Substitutions in a minibinder for muconolactone delta-isomerase

The target is muconolactone delta-isomerase from Pseudonocardiaceae.

Target sequence: MSHHDITSRVPCRSTILGVTVNYLVKATPTGELSTLSAEERDELMAREREVATALIGSGTIAWLWRLPDSGTSVGIWNAESPEALDASLRTLPIFRYHSIEITALAAHPAFPTSLRATAGAA

Starting binder sequence: ESKLQKLLKKIRKELAKLFGKGNIAAFYPGKKFLVVIFLTKEEEYYLYILKNGKAKIVPMKDAVEAHKKAMKIAKEFAKEEQ

The predicted pose of the binder on its target:
């Protein structure tokens, strides 16, 4: 099967987890987002998909979910510091249309170190 | 502190000296390469492309171009390491 898992060929995800802090990031749309026209929103979202795809591919975004009823996103982001995380977030075209809540996470002693490294490698 | 962590701090400091305050927005590490996206406080984008000990700095137009180019370069370098 040469159908490819392109993200698995980018070498960075497990390595990035070894040198970064995990952050829980909650991004809630502001009212300003709802004032965009359908055309403006479509263009914005197309650019957003390009940047988000790359951030996922690099491992900067490890996980990303949406709350089912609100448009709020919740994700696990990887950055060296809060300042680096801010730089990553600001590359997203939708950043200015969201209220951002960040919580730094630390390793939990109940979660085995071998699983943390291996999970990043998958 | 890992070898990669020390390298990233050095690169961030060097780029900040050249282009002003900023930080690393993304990076793509490989066995023999590292591609970094640096974003300044003035919203300028730079790629720092390190391969086999040689560095190249390329200004980028915006976030979309920076991310697409960095990922493309990293994928190409990763294939060469296969």
């Amino acid at each position: 099967m040469s159908h490819h898992d392109i993200t698995s060929r980018v070498p960075c995800r497990s390595t990035i987890l070894g040198v970064t802090v995990n952050y829980l990031v909650k991004a809630t749309p502001t009212g300003e987002l709802s004032t965009l026209s359908a055309e403006e929103r479509d263009e914005l979202m197309a650019r957003e998909r390009e940047v988000a795809t790359a951030l996922i591919g690099s491992g900067t975004i490890a996980w990303l979910w949406r709350l089912p009823d609100s448009g709020t996103s919740v994700g696990i982001w990887n950055a060296e510091s809060p300042e680096a995380l801010d730089a990553s977030l600001r590359t997203l075209p939708i950043f200015r249309y969201h209220s951002i809540e960040i919580t730094a996470l630390a390793a939990h002693p109940a979660f085995p170190t071998s699983l943390r490294a291996t999970a990043g490698a998958a | 502190e890992s070898k990669l962590q020390k390298l990233l701090k050095k690169i961030r400091k060097e780029l900040a000296k050249l282009f002003g305050k900023g930080n690393i927005a993304a990076f793509y590490p490989g066995k023999k390469f590292l591609v970094v996206i640096f974003l300044t406080k003035e919203e300028e984008y730079y790629l720092y492309i390190l391969k086999n000990g040689k560095a190249k700095i390329v200004p980028m137009k915006d976030a979309v171009e920076a991310h697409k180019k960095a990922m493309k370069i990293a994928k190409e370098f990763a294939k060469e390491e296969q």

Every structure and outcome here comes from computational prediction, and none has been confirmed by experiment.

1. Serine 2, in a loop at the start of the binder, only grazes the target's Val19. How does changing serine 2 to leucine compare with the starting design? Prediction: The variant ranks far lower, with no reliable placement on the target. Such a faint original contact does not explain a loss this large. The binder keeps Ser2.

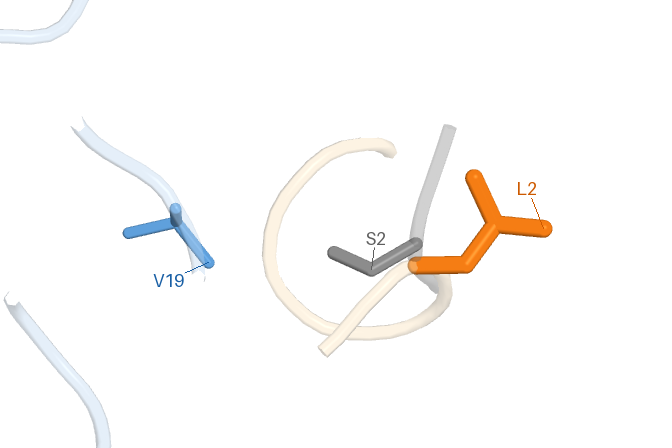
Serine 2 to leucine near the target's Val19, with the old side chain gray, the new one orange and target residues blue. In every panel, a dashed line is a polar contact in that particular model; a bond that most other predictions lack is treated as absent in the text.

2. The binder's Lys41 sits in a loop and brushes the target's Arg90. What follows from changing lysine 41 to alanine? Prediction: This variant ranks lower, so Lys41 stays. Alanine makes no lasting target contact. Elsewhere, the binder's Gln5 gains a hydrogen bond to the backbone of target Val19, but its Glu43 loses a salt bridge to target Arg90 and its Phe33 leaves target Pro11. The cost may therefore be indirect.

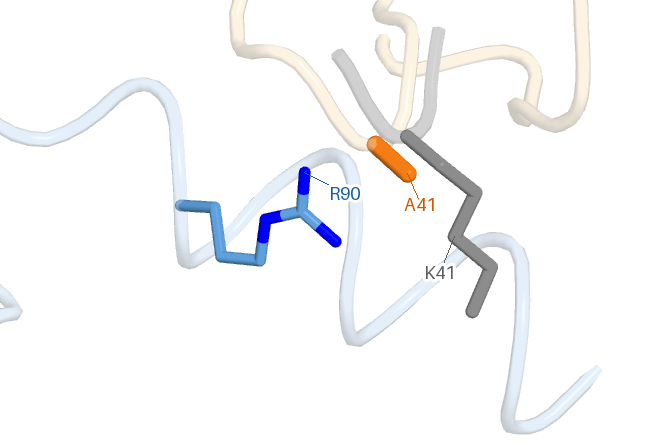
Lysine 41 to alanine, shown with the target's Arg90.

3. Phe27, on the binder's first strand, lies against the target's Ile16, Val19 and Thr20. What is the effect of changing phenylalanine 27 to tyrosine? Prediction: The design ranks far lower and has no dependable bound arrangement. Tyrosine adds only a hydroxyl group, which may be too bulky or too polar for this largely hydrophobic patch. Phe27 is retained.

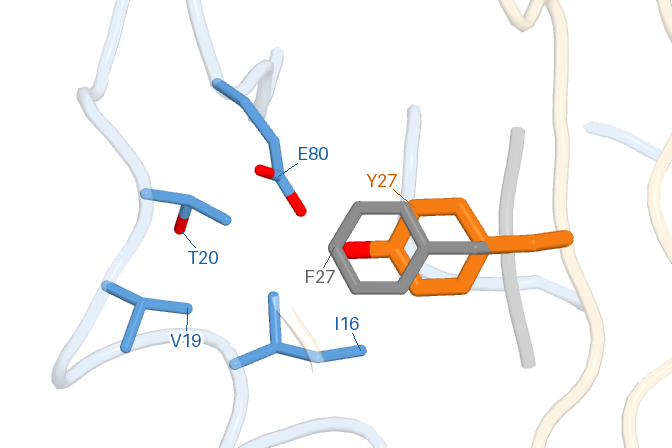
Phenylalanine 27 to tyrosine among the target's Ile16, Val19, Thr20 and Glu80.

4. On the same binder strand, Asn23 rests against the target's Glu83 and Ala84. How does the substitution of asparagine 23 to threonine fare? Prediction: It ranks far lower, and the binder cannot be positioned with confidence. Both residues are polar, but threonine branches close to the backbone and lacks the amide, so it may fit this spot poorly. Asn23 remains.

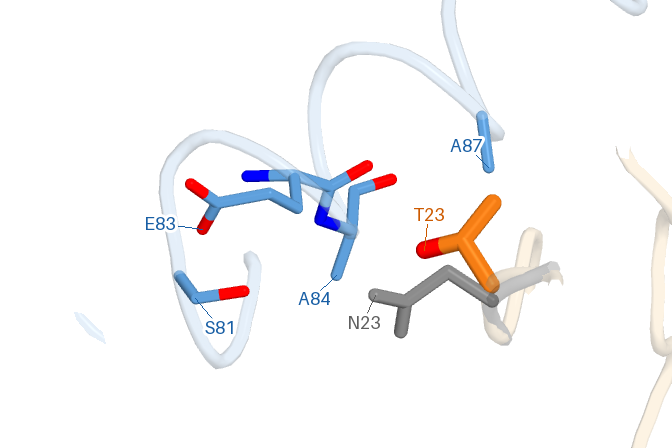
Asparagine 23 to threonine, overlaid on the earlier design's pose, with the target's Ser81, Glu83, Ala84 and Ala87.

5. The binder's Phe27 still touches the target's Ile16, Val19 and Thr20. What happens on changing phenylalanine 27 to serine? Prediction: This variant also ranks far lower, without a credible docked structure, and is dropped. Small, polar serine would leave most of the ring's space empty. Together with the tyrosine result, this suggests that the patch needs substantial nonpolar surface of a particular shape.

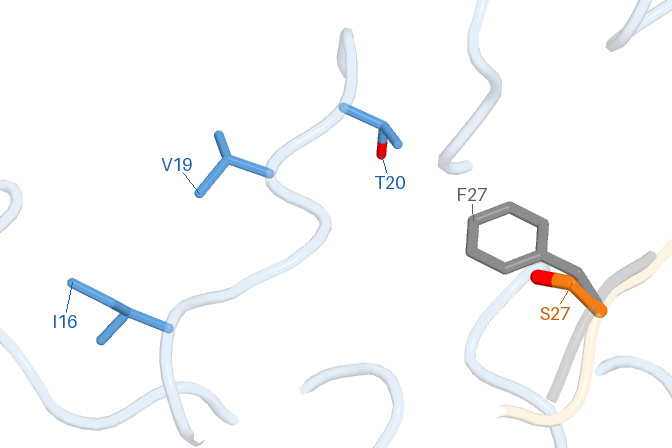
Phenylalanine 27 to serine beside the target's Ile16, Val19 and Thr20.

6. Gln82, the binder's last residue, lies in a loop and has no consistent contact with the target. Where does changing glutamine 82 to methionine leave the design? Prediction: It ranks far lower, and how it sits on the target becomes uncertain. The contacts offer no explanation. Gln82 is kept.

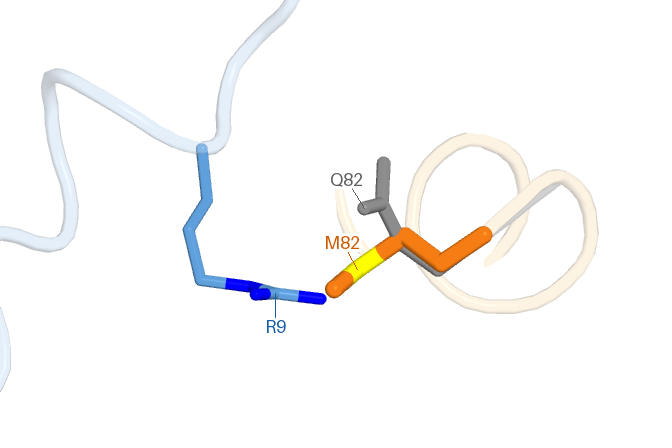
Glutamine 82 to methionine, overlaid on the earlier design's pose, near the target's Arg9.

7. Ala63, in the binder's second helix, touches the target's Thr91. What comes of changing alanine 63 to proline? Prediction: The variant ranks lower and is set aside. Proline still meets Thr91, and the binder's Val64 even gains a contact with target Val51. Because proline restricts the backbone and cannot donate a helical hydrogen bond, the cost may lie in the shape of the helix.

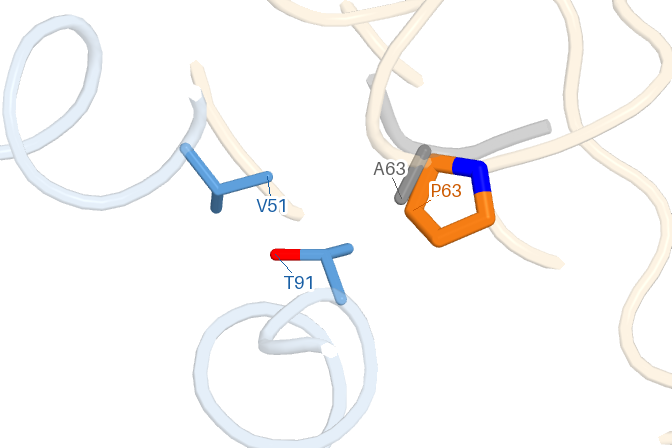
Alanine 63 to proline with the target's Val51 and Thr91.

8. The ring of the binder's Phe27 spans the target's Ile16, Val19 and Thr20. How does the design respond to changing phenylalanine 27 to leucine? Prediction: It ranks lower, so phenylalanine stays. Leucine reaches only Ile16. Its nonpolar character probably explains why it does less harm than tyrosine or serine, while its smaller size seems to leave part of the patch uncovered.

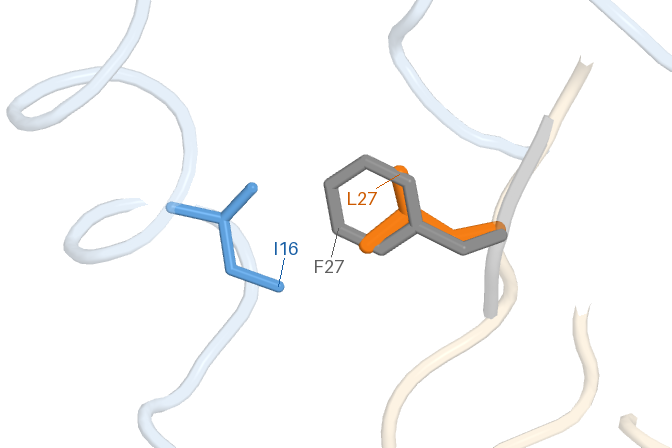
Phenylalanine 27 to leucine beside the target's Ile16, with the old binder overlaid on the new pose.

9. Leu4, in the binder's first helix, leans on the target's Val19. What does changing leucine 4 to tryptophan do? Prediction: The result ranks lower, and Leu4 remains. Tryptophan keeps the Val19 contact and also reaches target Thr15, but the binder's Phe27 loses touch with target Thr20. The large ring may disturb neighboring packing that matters more than the surface it adds.

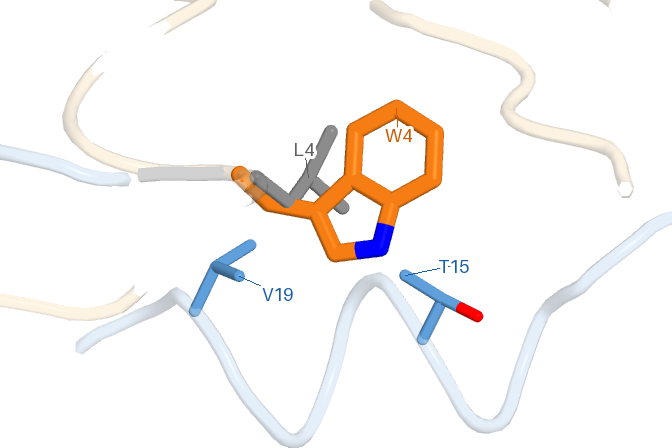
Leucine 4 to tryptophan with the target's Thr15 and Val19.

10. Next along that helix, the binder's Gln5 also lies against the target's Val19. How does the substitution of glutamine 5 to arginine compare? Prediction: The variant ranks higher and becomes the best design so far, carrying Arg5 forward. Arginine preserves the packing and adds a hydrogen bond to the Val19 backbone. Its long hydrocarbon stem can cover the valine while its charged tip donates to a backbone carbonyl, a combination that plausibly explains the gain.

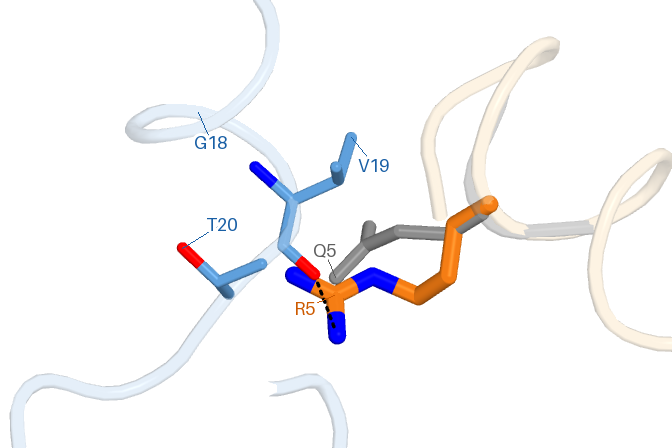
Glutamine 5 to arginine beside the target's Gly18, Val19 and Thr20.

11. In the best design so far, Lys75 on the binder's second helix makes only glancing contact with the target's Thr7 and Arg9. What follows from changing lysine 75 to tyrosine? Prediction: This design ranks far lower, with no trustworthy position on the target. A rigid ring may be harder to accommodate than flexible lysine, though such light contacts leave the cause unclear. Lys75 stays.

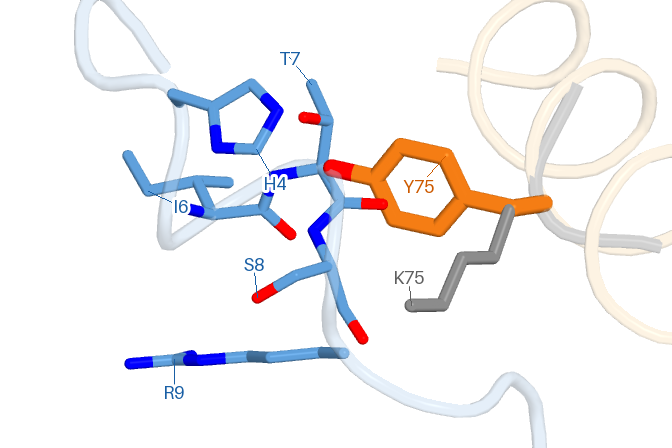
Lysine 75 to tyrosine, overlaid on the earlier design's pose, with the target's His4, Ile6, Thr7, Ser8 and Arg9.

12. The binder's Arg5 lies against the target's Val19 and hydrogen-bonds to its backbone. What is the effect of changing arginine 5 to isoleucine? Prediction: Isoleucine ranks lower and is not adopted. It still touches Val19, but its side chain cannot form the hydrogen bond. The binder's Leu4 and Phe27 also lose contact with Val19, and its Leu8 with target Glu80, suggesting that arginine helps seat this whole region.

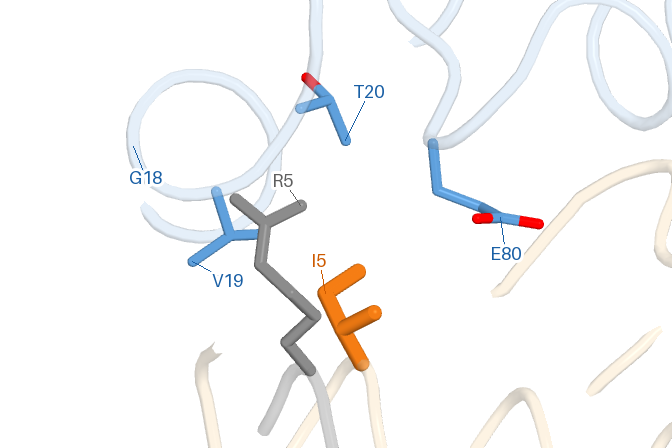
Arginine 5 to isoleucine with the target's Gly18, Val19, Thr20 and Glu80.

13. Leu8, in the binder's first helix, rests on Glu80 in a target loop. How does changing leucine 8 to lysine turn out? Prediction: The variant ranks far lower, and no convincing complex emerges. Although lysine could in principle pair with the glutamate, leucine's compact nonpolar shape may matter more, for packing against the target or within the binder. Leu8 is retained.

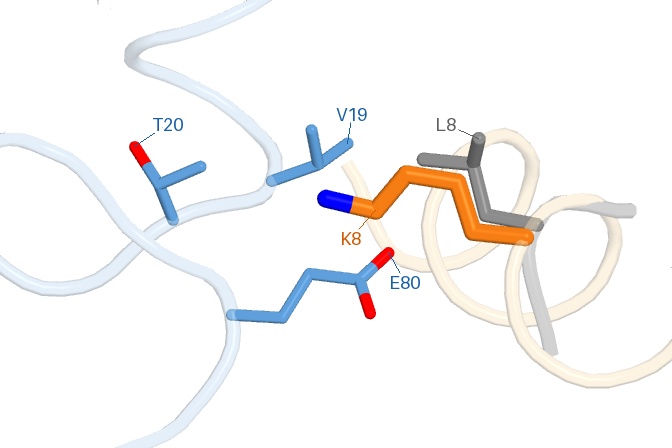
Leucine 8 to lysine, overlaid on the earlier design's pose, with the target's Val19, Thr20 and Glu80.

14. Phe33, on the binder's second strand, touches the target's Pro11. What happens on changing phenylalanine 33 to leucine? Prediction: The design ranks lower, so Phe33 stays. Leucine holds no regular contact with the target. Aromatic rings often stack well against proline, and the shorter side chain probably cannot reach it.

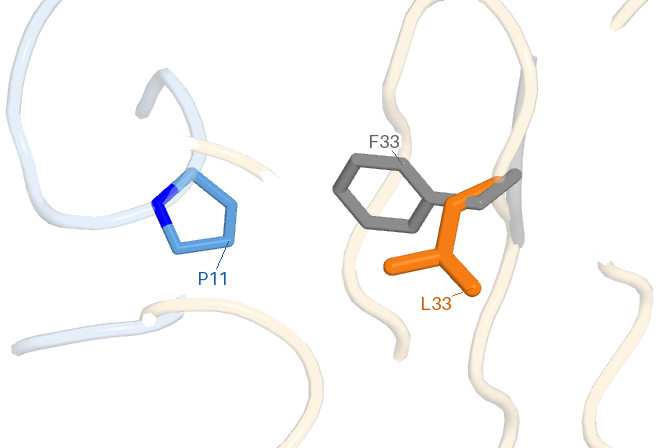
Phenylalanine 33 to leucine near the target's Pro11.

15. Met71, in the binder's second helix, sits against Ala54 on a target helix. What comes of changing methionine 71 to phenylalanine? Prediction: This substitution ranks lower and is left behind. The ring contacts the target's Val10 in place of Ala54. Flexible methionine may settle against the small alanine in a way that a stiff ring cannot.

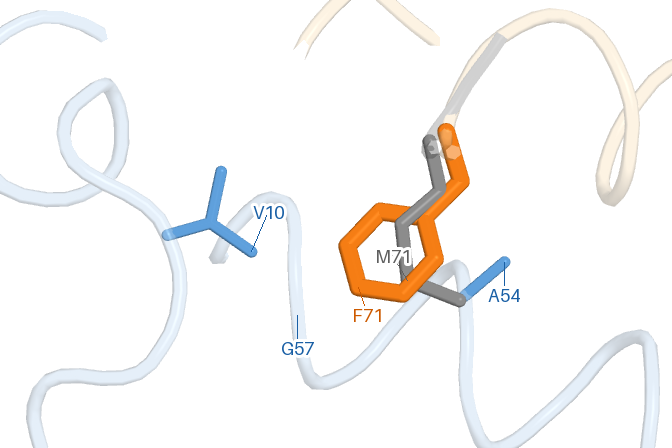
Methionine 71 to phenylalanine with the target's Val10, Ala54 and Gly57.

16. The binder's Arg5 continues to supply both packing and a backbone hydrogen bond at the target's Val19. How does the substitution of arginine 5 to leucine fare? Prediction: It ranks far lower, and arginine is kept. Leucine touches Val19 without the hydrogen bond, and the binder's Leu8 loses target Glu80. As with isoleucine, nonpolar contact alone appears insufficient, although the contacts do not explain why leucine costs more.

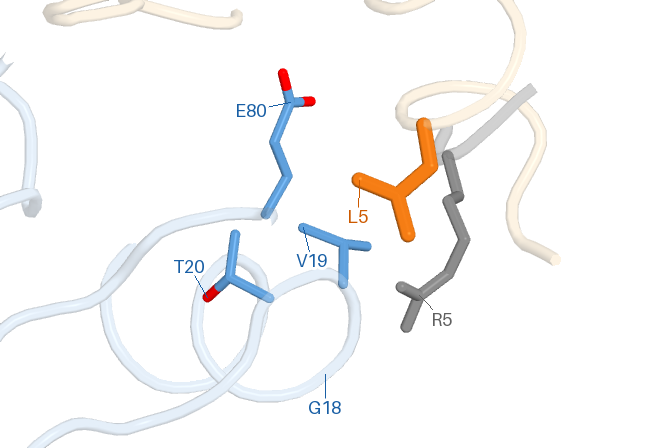
Arginine 5 to leucine with the target's Gly18, Val19, Thr20 and Glu80.

17. Ile37, on the binder's second strand, makes no sustained contact with the target. What does changing isoleucine 37 to valine do? Prediction: The variant ranks higher and becomes the best design so far. Valine has no sustained target contact either, so direct interactions do not account for the gain. Removing one carbon from a residue well suited to strands may subtly adjust the binder's own packing.

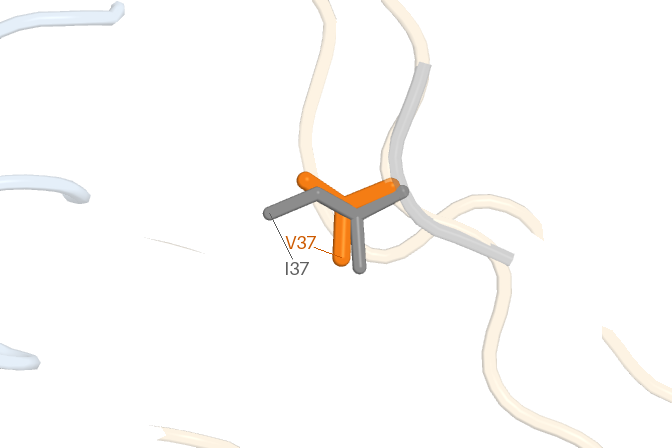
Isoleucine 37 to valine, with no target residue close enough to be drawn.

The best design overall combines glutamine 5 to arginine with isoleucine 37 to valine. It ranks far higher than the starting design, and its interface is predicted with confidence.

Final binder sequence: ESKLRKLLKKIRKELAKLFGKGNIAAFYPGKKFLVVVFLTKEEEYYLYILKNGKAKIVPMKDAVEAHKKAMKIAKEFAKEEQ

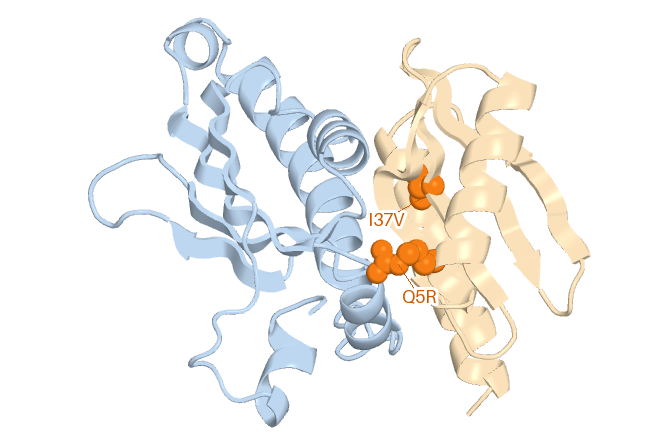
The whole final complex, with the target pale blue, the binder pale orange and the side chains that differ from the start as orange spheres.

For this target, the predictions favor close coverage of the patch around its Ile16, Val19 and Thr20. Binder position 27 does best with phenylalanine, which reaches all three. Position 5 favors arginine, which both packs against Val19 and hydrogen-bonds to its backbone. Leucine is preferred over the alternatives tried at position 4, against Val19, and at position 8, against the target's Glu80.

The modelled interface also extends over the target's later helices. The binder's Asn23 meets target Glu83 and Ala84, its Ala63 meets Thr91, and its flexible Met71 meets Ala54, and each outranks the replacement tried. Other contacts are untested by substitution, including hydrogen bonds from the backbone of binder Ala25 to target Ser88, from binder Tyr28 to the backbone of target Ala54, and from binder His67 to target Thr91. Away from direct contact, valine is favored at binder position 37. Phenylalanine outranks leucine at position 33, although in the final model the steady contact with target Pro11 comes from the binder's Ala78.

The predictions weigh against polar or smaller side chains at binder position 27, isoleucine or leucine at 5, lysine at 8, threonine at 23, proline at 63, and aromatic rings at 4, 71 and 75. They also favor keeping the binder's Ser2, Lys41 and Gln82, where the replacements tried rank lower even though the original residues have little or no contact with the target.